# Reviewing a minibinder against a Brassica carinata disease resistance protein

## The starting design

The target is a disease resistance protein from Brassica carinata, possibly a single domain of it. All structures and binding effects described here are computed estimates, not measurements.

Target: MDMSYSLNLKEVPNLSNATNLETLILNACESLVEIPTWFQNLSRLKNLKMVGCKKLEVLPININLKSLCHLDLSHCTQLKTFPEISTSIEYLDLEYTGVEEVPSSIRSWPNLAKLSMPGYKSLRMFPDVLDSME

Starting binder: NPDEPVAVLSTSDGRVVRGPEVLERLERFVARAMRRGISRAQARMLFMLKIYRELGFKSPFTIEVKN

The binder has 67 residues, so every higher residue number belongs to the target. Binder helix 1 rests against Ser132 and Met133. Helix 2 covers a largely hydrophobic patch that includes Val102, Ile106, Phe126 and Leu130, with Asp131 and Glu134 at its rim. Strand 3 pairs, backbone to backbone, with Ala113, Leu115 and Met117. Each mutant is made from the best design so far, the incumbent, and compared with it.

## The helices and the loop before strand 3

F29M/R36L/L49I/R53N alters both helices. Phe29 and Arg36 touch Met133, Arg36 hydrogen-bonds to Ser132, Leu49 packs against Val102 and Leu130, and Arg53 lies over Phe126 and Leu130 while pairing with Asp131. Predicted binding is looser than the incumbent's. Met29 moves to Leu130, Leu36 keeps only Met133, Ile49 turns to Met125 and Asn53 bonds to the Leu123 backbone. These contacts apparently do not repay the lost salt bridge and Ser132 bonds.

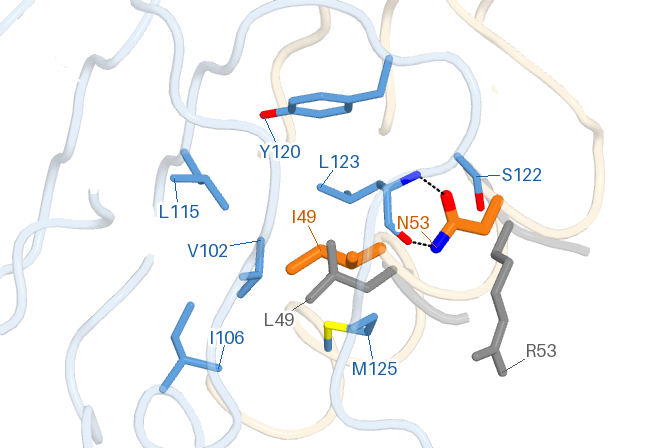
L49I and R53N near Val102, Leu123 and Met125, with old side chains gray, new ones orange and target residues blue. Here and below, any dashes link polar atoms that lie close in one sampled model; a bond that most other predictions lack is treated as absent in the text.

In E24P/S59G/P60S, Glu24 has no lasting target contact, while loop residues Ser59 and Pro60 only graze the region around Gly119. The mutant is predicted to perform on a par with the incumbent, which stays. Pro24 remains uninvolved. Ser60 gains a backbone hydrogen bond with Pro118, but Lys58 loses its own to Tyr120, perhaps an even trade.

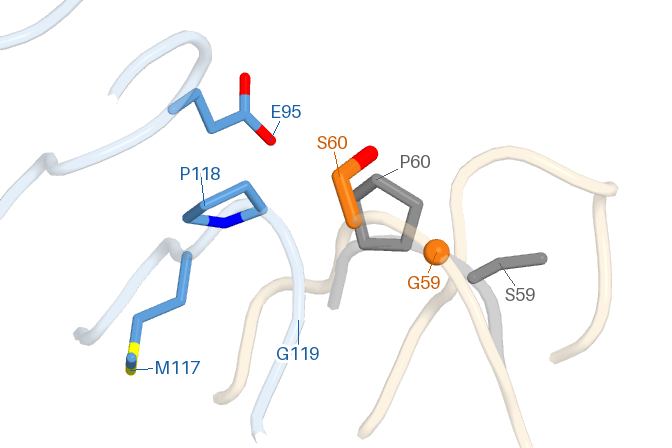
P60S and S59G beside Glu95, Met117, Pro118 and Gly119.

L49I/K50R/K58F replaces Leu49 on the hydrophobic patch, Lys50, which touches Leu130 and bridges Asp131 and Glu134, and Lys58, which lies against Tyr120. The change badly hurts predicted binding. Ile49 swaps Val102 and Leu130 for Phe126, Arg50 keeps only Glu134, and Phe58 keeps only the backbone bond to Tyr120. Even conservative substitutions may disturb a closely fitted helix.

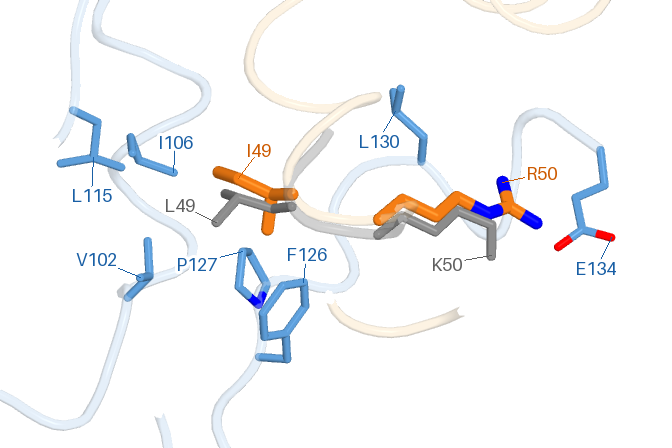
L49I and K50R with Val102, Phe126, Leu130 and Glu134.

R32Q/K50W/F57N changes Arg32, which bonds to the Met133 backbone, the bridging Lys50, and Phe57, which brushes Tyr120. It leaves the predicted hold far looser. No reliable binding arrangement emerges, though removing positive charge beside Asp131 and Glu134 is a plausible cause.

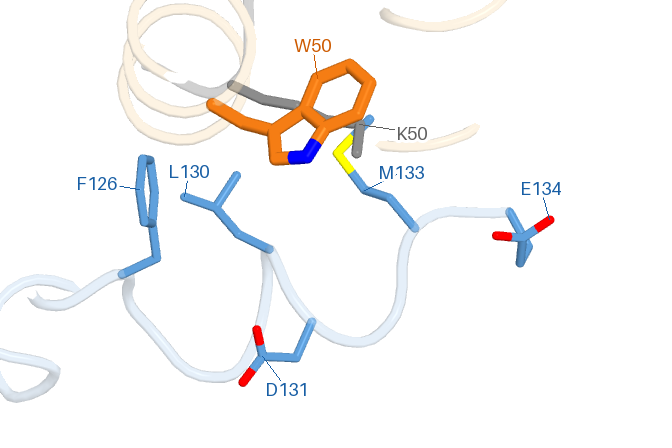
K50W near Leu130, Asp131, Met133 and Glu134.

F29A/R32L/K50N removes two side chains that cover Met133, along with the Lys50 charge. This likely makes a looser binder in the prediction. Ala29 loses contact, Leu32 and Asn50 scarcely reach the target, and Arg53 also lets go of Asp131. A new contact between Lys58 and Lys121 seems poor compensation for leaving the acidic rim unpaired.

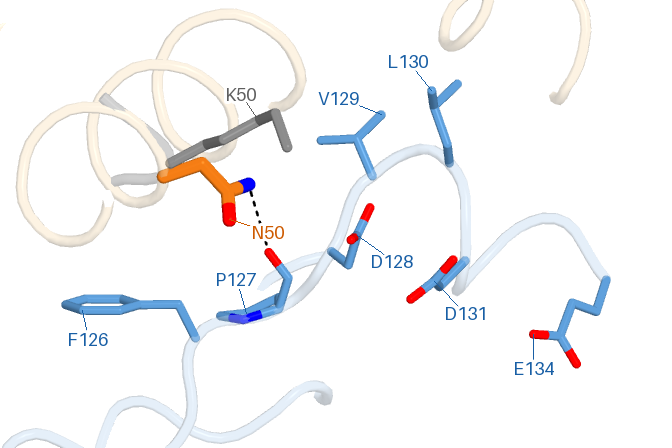
K50N near Phe126, Asp131 and Glu134.

R32H/R36W/Y52D replaces the arginines bonded to Met133 and Ser132, plus Tyr52, which packs against Phe126 and bonds to the Tyr120 backbone. Carrying it, the binder is predicted to be severely impaired. Its placement is uncertain, but aspartate would be an unlikely substitute for a ring lying against phenylalanine.

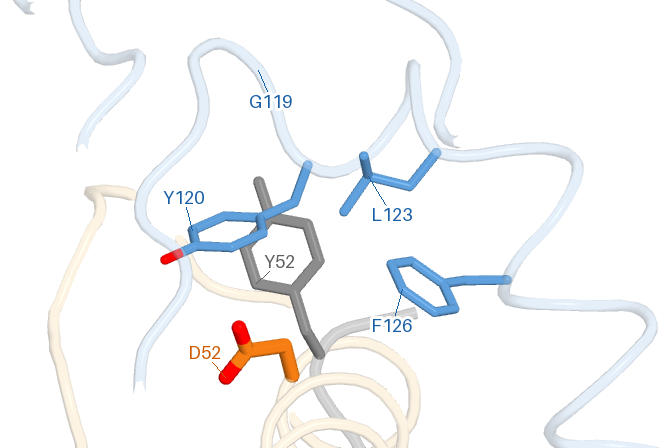
Y52D beside Tyr120, Leu123 and Phe126.

## The start of helix 2 and the paired strand

Q42T/M45S/I63L/E64K changes Gln42, which spans Arg107 to Pro110, Met45, which covers Leu112 to Leu115, Ile63, paired with Leu115, and Glu64, which touches Lys114. Binding is expected to be far looser, and the binder finds no dependable position. Serine probably leaves a gap where methionine lay, and Lys64 may repel Lys114.

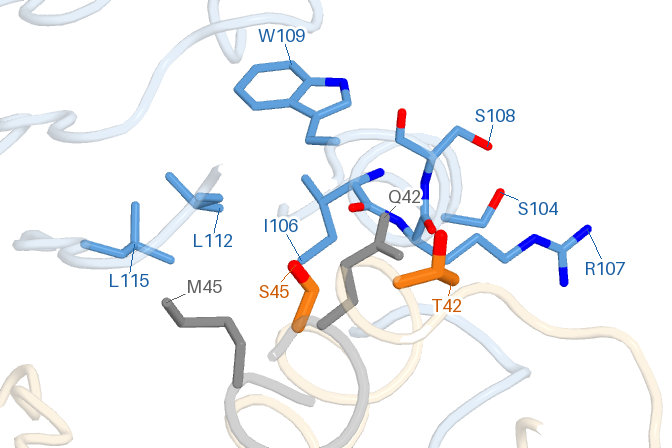
Q42T and M45S laid onto the earlier design's pose, near Arg107, Trp109, Leu112 and Leu115.

Q42A/S59G/P60S combines the earlier loop mutations near Gly119 with trimming Gln42, which also bonds to the Arg107 backbone. It is predicted to outperform the incumbent and takes its place. Ala42 touches only Arg107, Ser39 now packs against Pro110 and bonds to its backbone, and Ser60 again pairs with Pro118. Since the loop mutations were neutral alongside E24P, Q42A is the likeliest contributor, perhaps by letting Ser39 approach, though it is never tested alone.

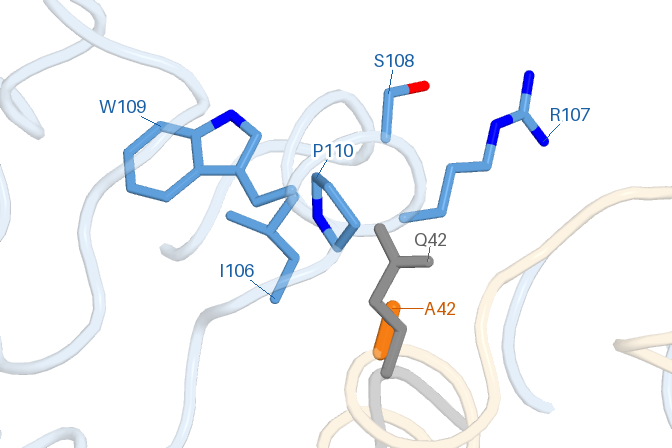
Q42A beside Arg107, Trp109 and Pro110.

M45Y/I63L/V65A alters Met45, over Leu112 to Leu115, and the strand residues paired with Leu115 and Ala113. The change is computed to hurt binding greatly. Strand pairing survives, but Ala65 no longer packs against Ala113. Tyr45 bonds to the Leu112 and Ala113 backbones while giving up Lys114 and Leu115, and the Ser39–Pro110 and Lys50–Asp131 contacts disappear. A rigid ring may fit here less well than flexible methionine.

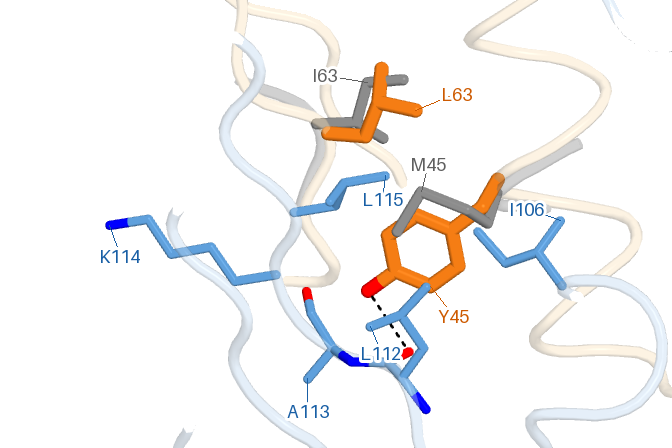
M45Y and I63L with Leu112, Ala113, Lys114 and Leu115.

In S10T/G19A/V22N/A41R, the first three positions make no consistent target contact, and Ala41 just reaches Pro110 and Leu112. The predicted hold tightens, and this mutant becomes the incumbent. Arg41 lies along Asn111, Leu112 and Ala113 and bonds to the Asn111 backbone. Its reach is the obvious explanation, although the other three mutations, still away from the target, could help through the binder's fold.

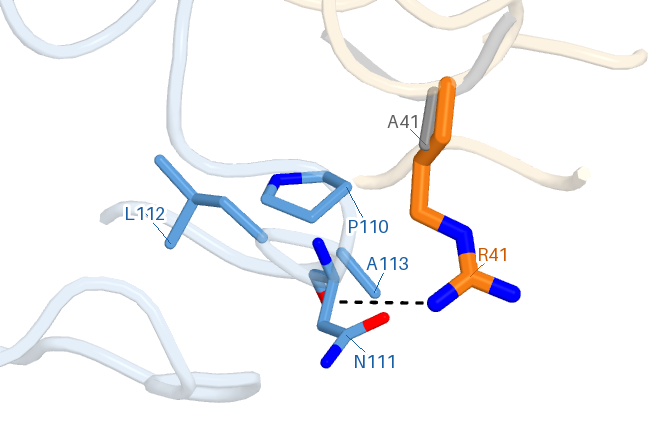
A41R beside Pro110, Asn111, Leu112 and Ala113.

## The hydrophobic patch and its borders

F29E/R36N/L49K/F61A changes Phe29 and Arg36 at Met133, Leu49 at Val102 and Leu130, and Phe61 at Met117 and Gly119. This likely makes a much looser binder, with no trustworthy predicted pose. Placing charges against greasy surfaces while deleting the Phe61 ring could explain it.

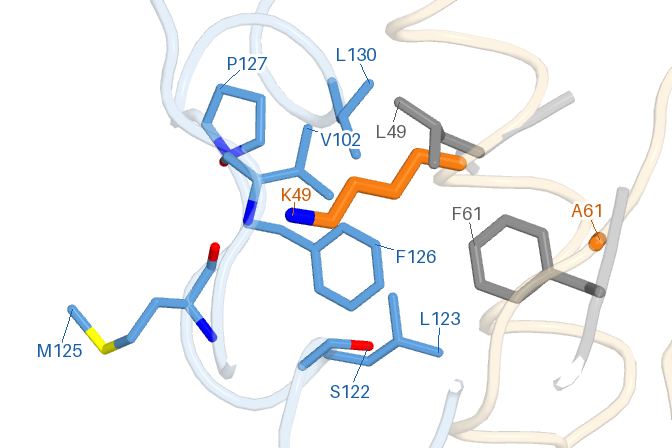
L49K and F61A laid onto the earlier design's pose, near Val102, Leu123, Phe126 and Leu130.

L49E/F57Y/K58N replaces Leu49 on the patch, Phe57, now out of contact, and Lys58, whose backbone pairs with Tyr120. With these mutations, predicted binding is greatly impaired. Tyr57 stays clear and Asn58 keeps the backbone bond. Glu49 retains Val102 and bonds to Tyr120 but leaves Leu130, while Leu46 loses Arg107 and Val129, and Lys50 loses Asp131. The new hydrogen bond probably cannot pay for a charge on this patch.

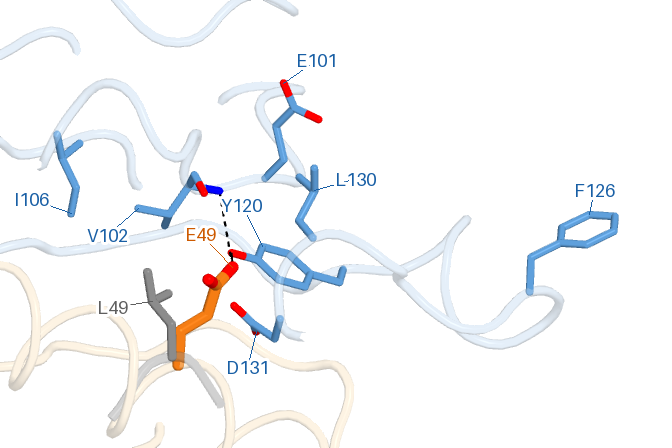
L49E among Val102, Tyr120, Phe126 and Leu130.

R41M/L46P/R53K/E64N changes Arg41 at Asn111, Arg53 at Phe126 and Asp131, Glu64 at Lys114, and Leu46, which nestles among Ile106, Arg107, Val129 and Leu130. Modelled binding is far looser, without a credible pose. Proline within helix 2 is the leading suspect, since it would both disrupt the helix and remove central packing.

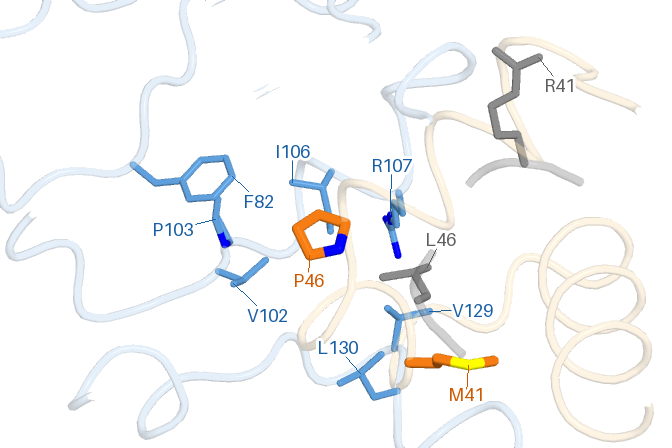
L46P and R41M laid onto the earlier design's pose, near Ile106, Arg107, Val129 and Leu130.

R32E/S39F/L46F/R53K alters Arg32, now bonded to the Met133 and Glu134 backbones, Ser39 on Pro110, and again Leu46 and Arg53. It is predicted to perform far worse than the incumbent. The complex is too uncertain to read contacts from, but Glu32 may repel Glu134, and either phenylalanine may crowd its site.

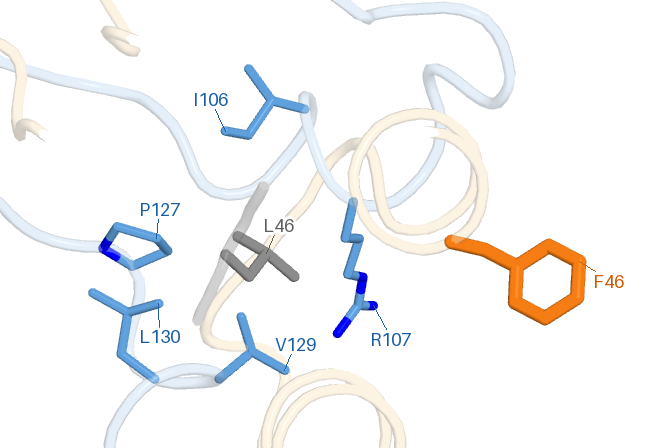
L46F laid onto the earlier design's pose, near Ile106, Arg107, Val129 and Leu130.

R41L/S60L/I63L puts leucines at positions bonded to the backbones of Asn111, Pro118 and Leu115. The change sharply hurts predicted binding. Leu41 still packs but loses the Asn111 bond, Leu60 adds Glu95 and Tyr96, and Leu63 stays paired. Meanwhile Leu46 and Leu49 both leave Leu130, suggesting that extra packing at the edges comes at the centre's expense.

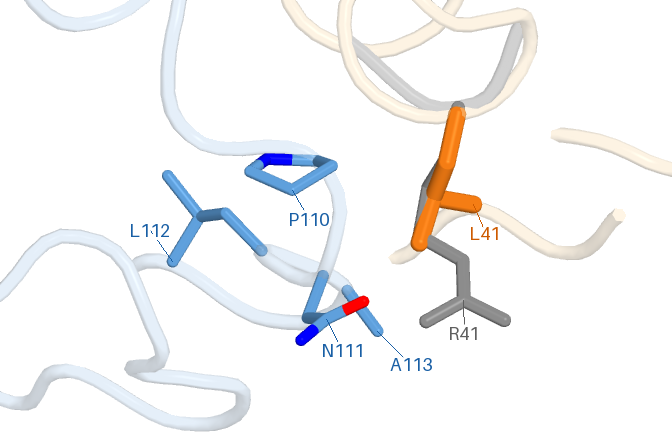
R41L beside Pro110, Asn111, Leu112 and Ala113.

R36W/L49N/K50R/F61R replaces Arg36 at Ser132, Leu49 on the patch, Lys50 between Asp131 and Glu134, and Phe61 on Met117. It leaves the predicted hold much looser. The binder shifts: Trp36 touches only Met133, Asn49 hardly meets the patch, and Arg50 keeps Asp131 and touches Asp128 but loses Glu134. Arg61 stays paired and adds a bond to Pro118, which apparently cannot offset the weaker packing.

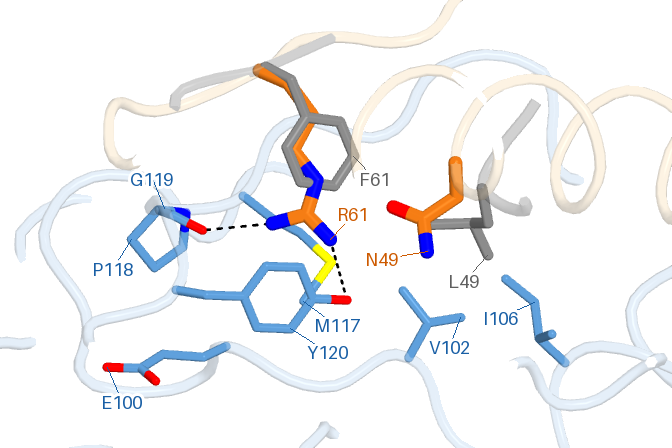
F61R and L49N near Val102, Met117, Pro118 and Tyr120.

## The resulting design

The best design carries S10T/G19A/V22N/A41R/Q42A/S59G/P60S. It is predicted to bind better than the start, with a confidently modelled interface.

Final binder: NPDEPVAVLTTSDGRVVRAPENLERLERFVARAMRRGISRRAARMLFMLKIYRELGFKGSFTIEVKN

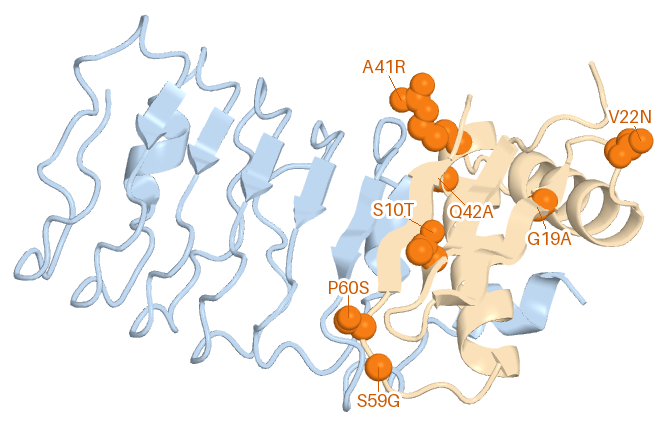
The whole final complex, with the target pale blue, the binder pale orange and side chains that differ from the start as orange spheres.

## What this target wants

Because mutations come in groups, preferences at single positions are inferences. The predictions favor a flexible hydrophobic Met45 over Leu112 to Leu115, with Leu46 and Leu49 covering the patch around Leu130. Every mutant that replaces Leu49 fares worse, even with isoleucine. Aromatic Phe29, Tyr52 and Phe61 cover Met133, Phe126 and Met117.

At the rim, they favor Lys50 and Arg53 against Asp131 and Glu134, and Arg32 and Arg36 reaching Ser132 to Glu134. Exchanging lysine and arginine at 50 or 53 appears only in weaker mutants. Near Arg107 to Ala113, they favor small Ser39 and Ala42 beside a long, hydrogen-bonding Arg41.

Strand 3 is best kept paired with Ala113 to Met117, retaining Ile63, Glu64 and Val65, although pairing alone does not preserve predicted affinity. The predictions discourage polar or charged residues on the hydrophobic patch, proline within helix 2, bulky rings at 45 or 46, and loss of positive charge along the acidic rim.